Our target is a bacterial HepT-like domain-containing protein, or possibly one domain of it. The site is a mostly helical surface that mixes hydrophobic side chains with charged and polar ones, bordered by loops.

The target's sequence is: MDSGVKRKIEFEITQLDQLLSDAEPLLALCKIKVPDFVELSAAALCLHSFYNGVENILLLIVKQIDAEIPIGDKWHKKLLDRAFEQTNLRTAVFREDFKEKISEYLNFRHFVRHAYSFKLKWTEIEDLVVNMEEIWAVLKEELNLFMKNN

We start from a 74-residue minibinder with three helices: DIKRYLSLLMIIAKLLLEEIEEEDDEDPPVIKSFISMLRKALEVFAEESDEEQEEEIKELEEIVEELEERLENN

The two are predicted to dock like this:
């Protein structure tokens, strides 16, 4: 893998680390109490920014190694699906056993589309918010291994 | 603490603005929902904040206004 691409991926990892570091007090609070409206809104926005950052990393990988990015209506899902595929050019980015959990973060976008009137309920996003830091730690380990092997 | 969340929302609003500038194929209804969340949170801060937070609230208001303008021009 080109060293310029590795540096871009490392930059995006740093941005995600910073996001979660800044969000740490909110995420800790959400583990011990039900968030109020402002806290819930911030958590939802954090979930979006988190997945968008992961997705930007996947876009870098598929653009630079696979030389083709997904397009069309379901490109977000196609992109995520590619992260679990081994190809002639690269190993899988993430292990298959994380696919269902990571997909839940993608699916949050579809849920927000239907929550147009801000009827978001804590019970609907609680698992995503509470587990976000652990998921990022796992994904970051997988990304580091991927960069080492490719 | 209201000050802590205001700072976090400012960071997230700036990230959302960068996202919109870099992505041409975002789903407008999804983006509109996130901007509306920011707008409503800002309204809560404006009602509950004191004079120490006026500068930060004004800065967040400017970013939210820019996000809203971006949606109108798309």
């Amino acid at each position: 893998m080109d060293s310029g691409v590795k540096r871009k991926i490392e930059f995006e990892i740093t941005q995600l680390d910073q996001l979660l570091s800044d969000a740490e007090p909110l995420l800790a609070l959400c583990k011990i109490k039900v968030p109020d409206f402002v806290e819930l809104s911030a958590a939802a926005l954090c979930l979006h920014s988190f997945y968008n950052g992961v997705e930007n990393i996947l876009l870098l990988i598929v653009k630079q190694i696979d030389a083709e990015i997904p397009i069309g209506d379901k490109w977000h899902k196609k992109l995520l699906d590619r992260a679990f595929e081994q190809t002639n050019l690269r190993t899988a980015v993430f292990r298959e056993d994380f696919k269902e959990k990571i997909s839940e973060y993608l699916n949050f976008r579809h849920f927000v589309r239907h929550a147009y009137s801000f009827k978001l309920k804590w019970t609907e996003i609680e698992d995503l918010v509470v587990n976000m830091e652990e998921i990022w730690a796992v994904l970051k380990e997988e990304l580091n291994l991927f960069m080492k092997n490719n | 603490d209201i000050k802590r969340y205001l700072s976090l929302l400012m960071i997230i609003a700036k990230l959302l603005l960068e996202e919109i500038e870099e992505e041409d194929d975002e789903d407008p209804p999804v983006i509109k929902s996130f901007i509306s969340m920011l707008r409503k949170a800002l309204e809560v801060f404006a009602e509950e904040s004191d004079e120490e937070q006026e500068e930060e609230i004004k800065e967040l208001e400017e970013i939210v206004e820019e996000l809203e303008e971006r949606l109108e021009n798309n």

The structures are predictions, and every effect on binding is a model's judgment of the interface, never a measurement. Each design is built on the best so far, the incumbent, and compared with it. Mutations are always in the binder, and the contact partners named are the target's.

We begin with F34Y, in helix 2, where the phenylalanine rests against the target's L45, H48, F108 and V112. The mutation is predicted to weaken binding, and the model cannot place the binder reliably. A hydroxyl may be hard to accommodate in this largely nonpolar patch. The starting design remains the incumbent.

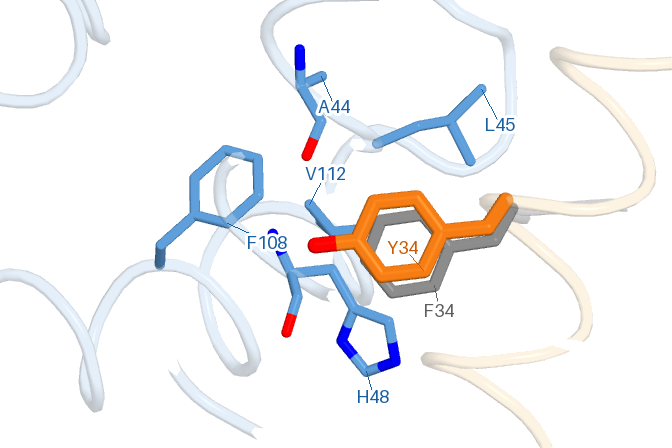
F34Y laid onto the earlier pose near target L45, H48, F108 and V112, with the old side chain gray, the new one orange and target residues blue. Only one of the repeated predictions is pictured each time, with dashes for its possible hydrogen bonds; the discussion ignores those that don't recur across predictions.

Next come I12M, S33K and M37I. In helix 1, I12 touches the target's L45 and C46. In helix 2, S33 hydrogen-bonds to the backbone of V112, and M37 lies against A44 and F118. The modelled interaction gets stronger, and this becomes the incumbent.

The binder shifts, with M12 now meeting the target's S41, A42 and L45, K33 meeting S117, and I37 meeting F37 and S41. Binder R4 gains a salt bridge to E39, though it nears the target's positive K33, and binder Y5 gains a hydrogen bond to D36. Binder L8, L9 and I11 give up some packing. The new seating may fit better, but we cannot credit any one mutation.

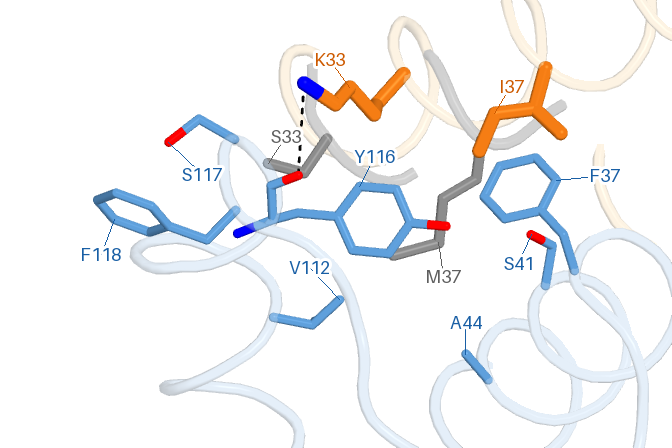
M37I and S33K, with target F37, S41, A44, V112, S117 and F118.

Now take E26K, V30A and F34W. In the binder's loop, E26 hydrogen-bonds to the target's W75 and H76 and makes a backbone hydrogen bond with R113. V30 touches H48, V112 and R113, while F34 sits on A44 and L45. This design is predicted to destabilize the complex severely, and its placement is uncertain. Reversed charge, lost packing or the bulk of tryptophan could each be responsible.

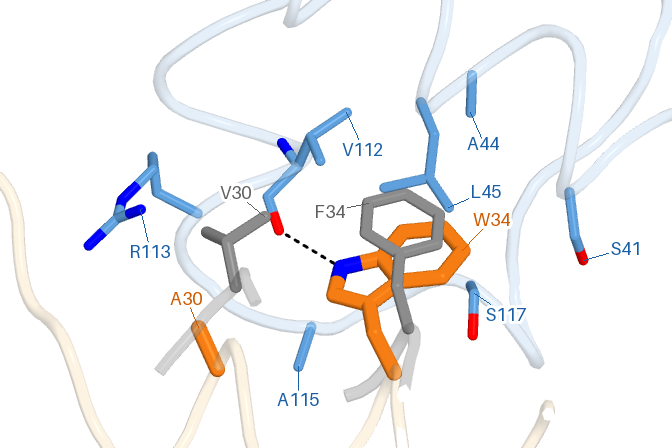
F34W and V30A, with target A44, L45, V112 and R113.

Along helix 1 we try L15Q, L16N and E22L. Binder L15 nestles against the target's L19, L45 and C46, L16 also touches L45, and E22 only grazes N56. Predicted binding is much weaker, with no dependable binding geometry. Putting polar amides against a hydrophobic patch is a likely cause, although the three effects are mixed.

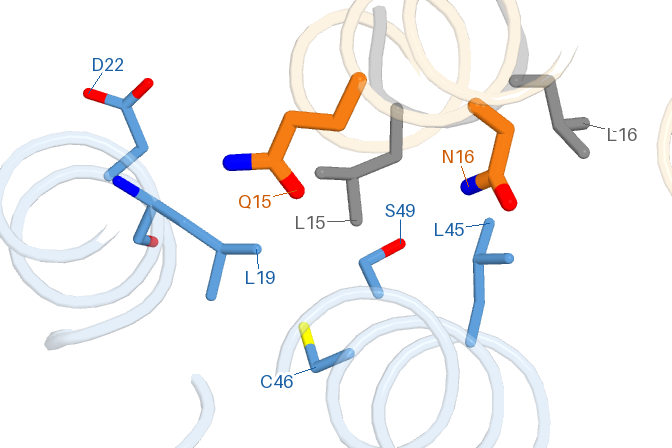
L15Q and L16N laid onto the earlier pose, with target L19, L45 and C46.

The next design carries L16N alone, replacing a leucine whose one partner is the target's L45. The modelled interaction gets far weaker, and the binder again has no clear position. So this mutation is enough for a large loss. Leucine probably helps shield L45 from water, and asparagine is both more polar and less comfortable in a helix.

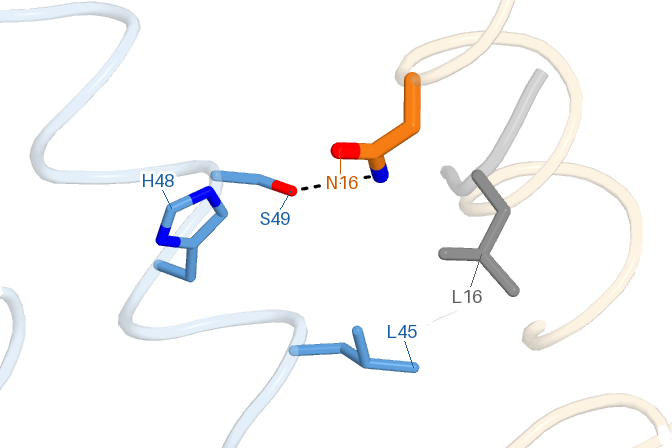
L16N, with target L45, H48 and S49.

Consider Y5V, E19N and K33M. Binder Y5 hydrogen-bonds to the target's D36 and touches V38, E19 hydrogen-bonds to S49 and N52, and K33 leans on S117. Together they are predicted to weaken binding. N19 keeps both hydrogen-bond partners, but V5 has no lasting contact and M33 just brushes V112. Losing the tyrosine's reach and hydroxyl is a plausible explanation, though it is not tested separately.

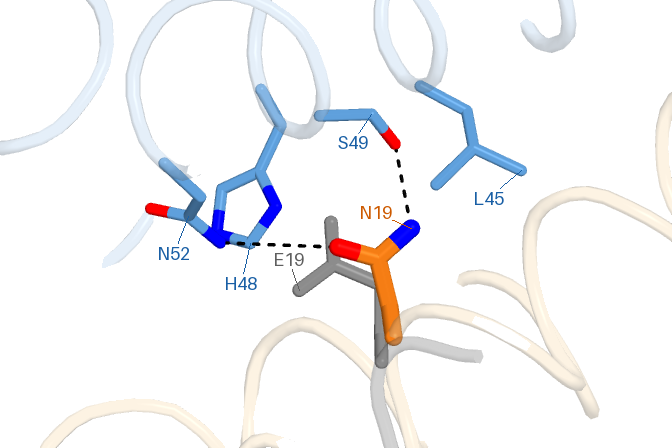
E19N, with target H48, S49 and N52.

We turn to D24S, K33R and I37Q. The binder's loop residue D24 is at the fringe of the target's R109, K33 touches S117, and I37 lies against F37 and S41. We get a large predicted destabilization, with no trustworthy arrangement of the complex. Glutamine may be a poor partner for the aromatic ring of target F37, but the other mutations could contribute.

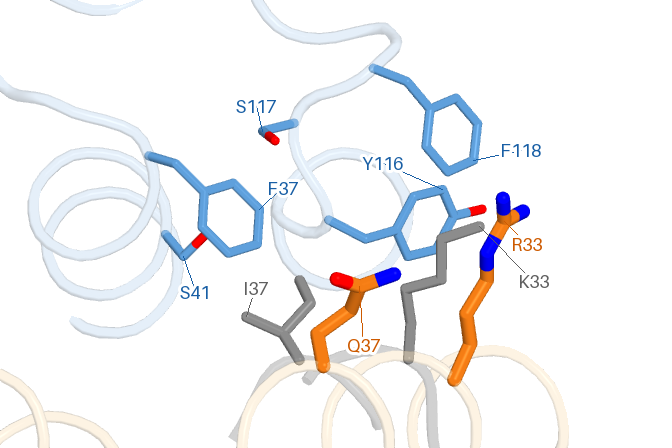
K33R and I37Q, with target F37, S41 and S117.

E26Q revisits the loop glutamate that contacts the target's W75, H76 and R113. It is predicted to weaken binding sharply, leaving the binder's position unresolved. Glutamine keeps the shape but removes the charge. Since the earlier design with lysine here also lost ground, the negative charge probably matters near the target's arginines.

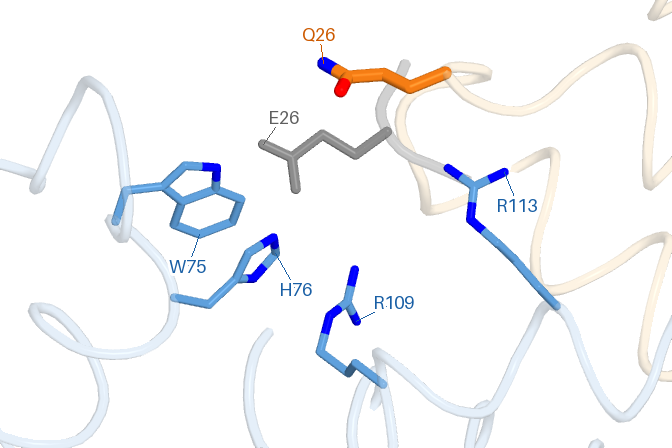
E26Q, with target W75, H76, R109 and R113.

M12I restores the original residue, replacing a methionine that spans the target's S41, A42 and L45. The modelled interaction becomes much weaker, and no convincing pose emerges. This isolates methionine as important in the incumbent. Its flexible, unbranched chain may fit the shifted interface where isoleucine, branched near the backbone, does not.

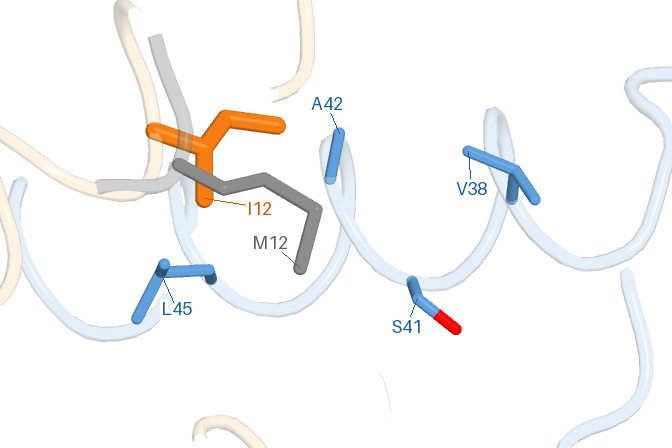
M12I laid onto the earlier pose, with target S41, A42 and L45.

E18K reverses the charge of a helix 1 residue that only skims the target's Q15. It is predicted to strengthen binding greatly, and we have a new incumbent. The lysine also just skims Q15, and the one added contact is between binder R4 and target L29. The contacts do not explain so large a gain. A better charge balance on this acidic binder is one possibility.

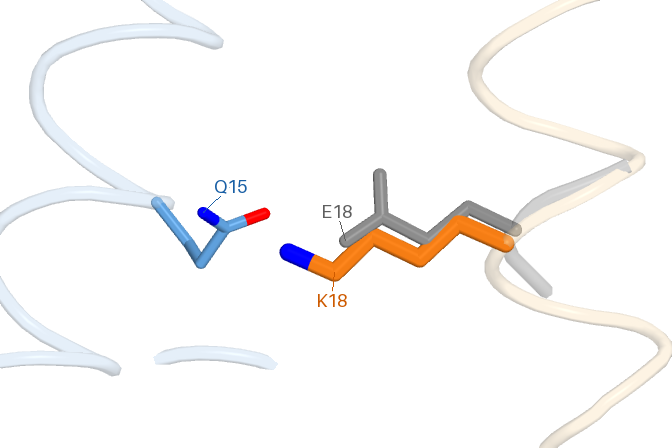
E18K, with target Q15.

With L8Y we enlarge a helix 1 leucine that sits against the target's L26 and E39. Predicted binding weakens. Tyrosine keeps both partners, and binder F45 picks up V38, so lost contacts are not the explanation. The rigid ring may simply fit less well than leucine.

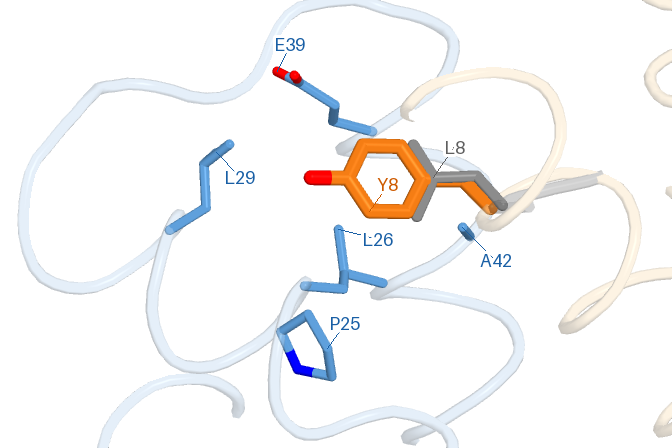
L8Y, with target L26, L29, E39 and A42.

The next design combines R4E, D27N and K33M. Binder R4 touches the target's L29 and forms a salt bridge with E39, close to the target's K33. D27 pairs with both R109 and R113, and binder K33 touches F118 and hydrogen-bonds to the backbone of A115. The design is predicted to destabilize the complex substantially.

E4 and M33 make no persistent contacts, and N27 keeps only a hydrogen bond to R113. Binder L15 and E19 also lose some packing. Removing salt bridges at both ends of the interface probably hurts, though we cannot divide the blame.

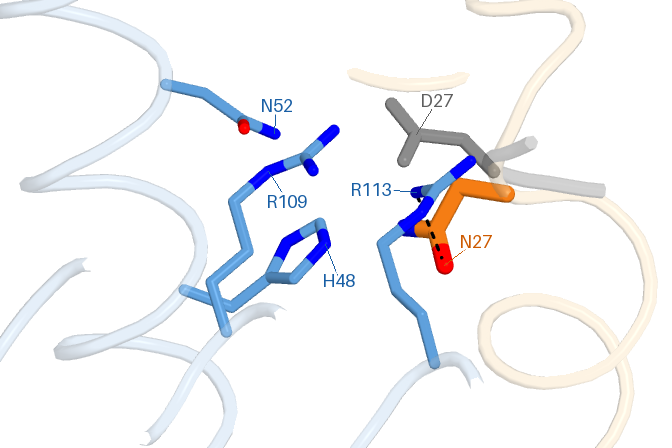
D27N, with target R109 and R113.

L8K puts a positive charge in place of the leucine beside the target's L26 and E39. The modelled interaction gets far weaker, and the model finds no settled placement. One might expect lysine to pair with E39, but taken with the tyrosine result, this suggests that the position needs compact, nonpolar packing.

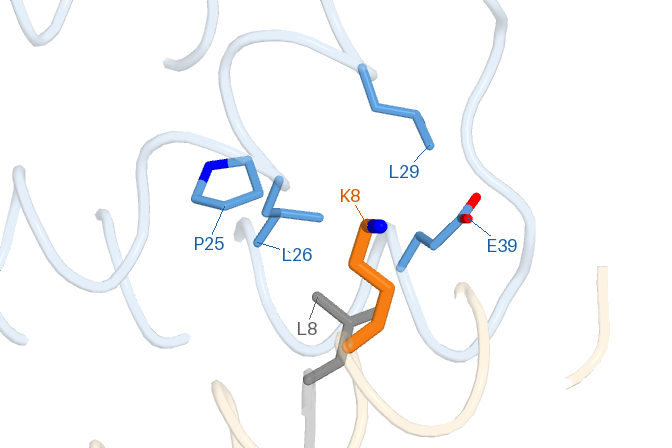
L8K, with target L26, L29 and E39.

I11L swaps isomers in helix 1, where the isoleucine hardly reaches the target's D22 and A23. This is predicted to stabilize the complex, and the design takes over as incumbent. Leucine now makes firm contact with both residues. Moving the branch one carbon outward probably puts its bulk closer to the target, and leucine also suits a helix better.

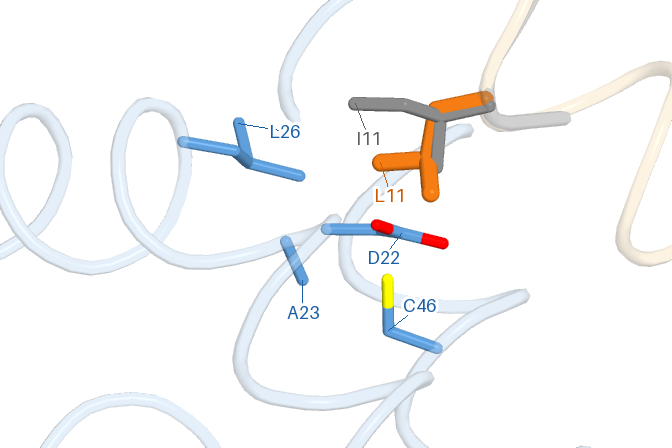
I11L, with target D22, A23, L26 and C46.

F34I replaces the ring that now lies across the target's S41, A44 and L45. Predicted binding falls steeply, and the binder cannot be positioned with any certainty. Hydrophobicity alone seems insufficient. Given the tyrosine and tryptophan designs too, this spot appears to favor the particular size and flat, nonpolar shape of phenylalanine.

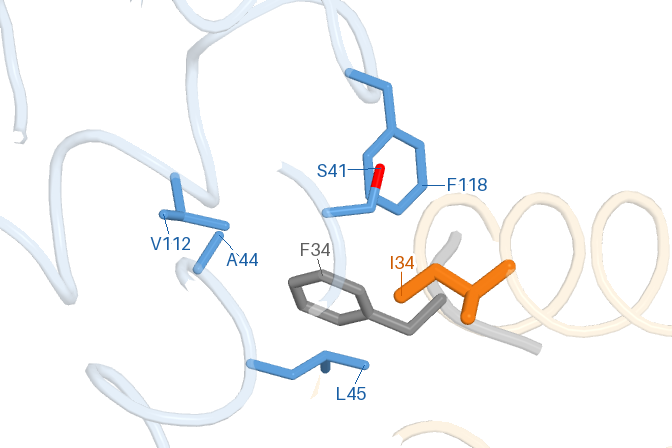
F34I, with target S41, A44, L45, V112 and F118.

In E19Y, the outgoing glutamate hydrogen-bonds to the target's H48 and to S49, including its backbone. The modelled interaction gets weaker. Tyrosine rests on H48 and hydrogen-bonds to R113, and binder A41 gains V38. But the bonds to S49 disappear, as do the links from binder R4 to E39 and Y5 to D36. The larger ring may nudge helix 1 out of position.

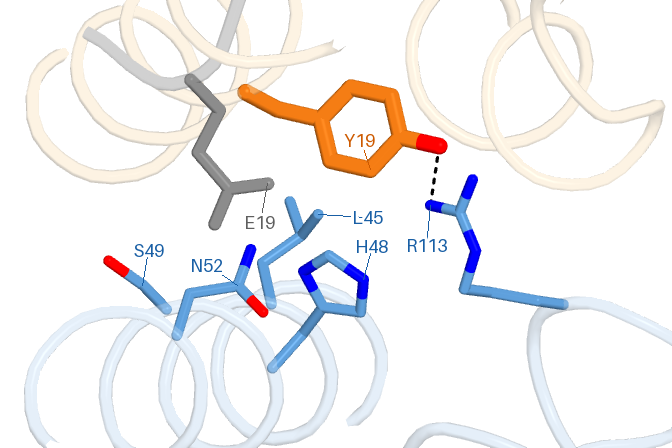
E19Y, with target H48, S49, N52 and R113.

Now we take V30A, E54Q and L67V. Binder V30 touches the target's V112 and R113, while E54 and L67, in helix 3, have no regular partner on the target. This combination is predicted to weaken binding considerably. Alanine only grazes H48, V112 and R113, and binder L8 loses V38 and A42. The smaller side chain may loosen the interface, but the helix 3 mutations could also act through the binder's fold.

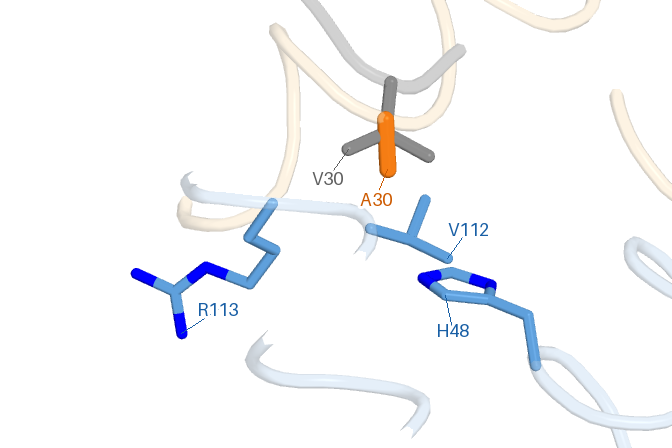
V30A, with target H48, V112 and R113.

Another design joins L8Y, V30A and E51P. Binder L8 now touches the target's L26, V38, E39 and A42, V30 touches V112 and R113, and E51 in helix 3 stays clear of the target. The complex is predicted to be less stable. Y8 retains only L26 and E39, and A30 only V112. Binder Y5 gains E39, while E22 loses a hydrogen bond to N56. The result agrees with L8Y alone, and its more moderate size cautions against blaming V30A for all of the previous loss.

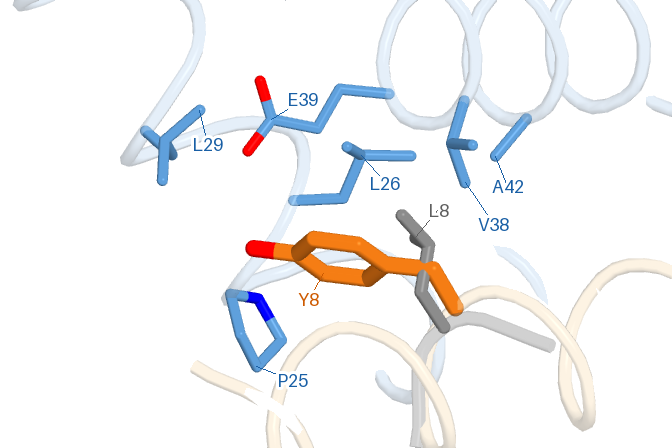
L8Y, with target L26, V38, E39 and A42.

We come to R4Y, F34M and A41L. Binder R4 touches the target's L29 and pairs with E39, F34 covers S41, A44 and L45, and A41 just reaches V38. The modelled interaction gets much weaker. Y4 keeps L29 but trades the salt bridge for a hydrogen bond, M34 holds only L45, and L41 settles against V38. Binder L8, E19 and I37 each lose a contact. The added leucine packing probably cannot offset these losses, though no mutation is isolated.

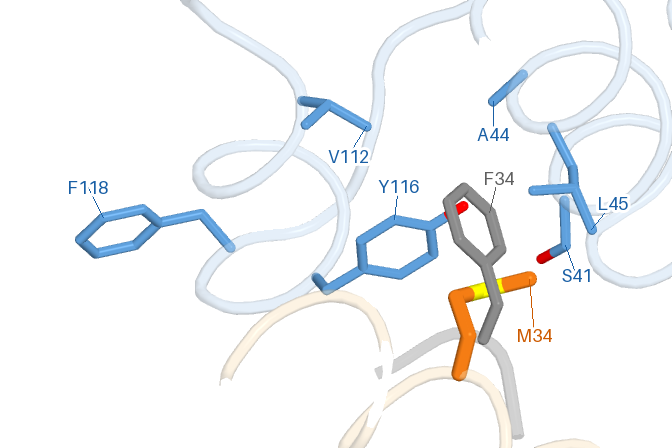
F34M, with target S41, A44, L45 and V112.

The best design overall is therefore the incumbent carrying I11L, I12M, E18K, S33K and M37I. It is predicted to bind far more strongly than the starting design, and the model is confident in its interface.

Its sequence is: DIKRYLSLLMLMAKLLLKEIEEEDDEDPPVIKKFISILRKALEVFAEESDEEQEEEIKELEEIVEELEERLENN

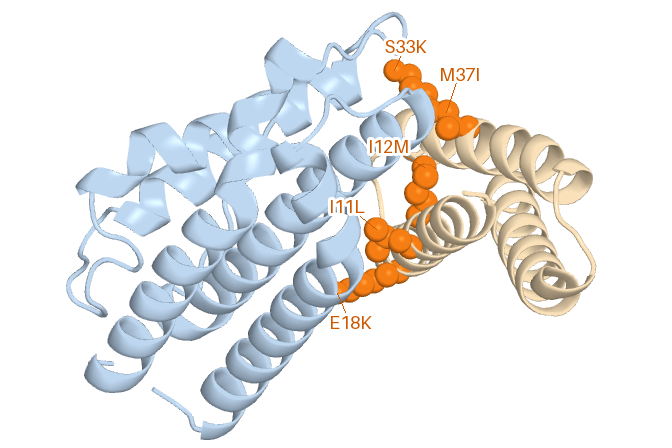
The final complex, with the target pale blue, the binder pale orange and the side chains that differ from the start as orange spheres.

So what does this target want? The predictions favor a closely fitted hydrophobic center around the target's L45, covered by binder M12, L15, L16 and F34. Single mutations support methionine at 12, leucine at 16 and phenylalanine at 34. Leucines at binder positions 8 and 11 extend that surface toward the target's L26 and A23. Binder V30 and I37 add nonpolar packing, though neither is tested alone.

Around that center, the predictions favor polar partners: binder R4 with the target's E39, Y5 with D36, E19 with H48 and S49, and D27 with R109 and R113. The evidence for positions 4, 5 and 27 comes only from combined mutations. Glutamate at binder position 26 and lysine at 18 are also favored, although neither makes a firm contact in the final model.

The predictions argue against polar or charged side chains in the hydrophobic center, against tyrosine at binder positions 8, 19 and 34, and against removing the loop's negative charge. They also disfavor isoleucine at 11, 12 and 34, where a hydrophobic side chain seems to need a matching shape as well.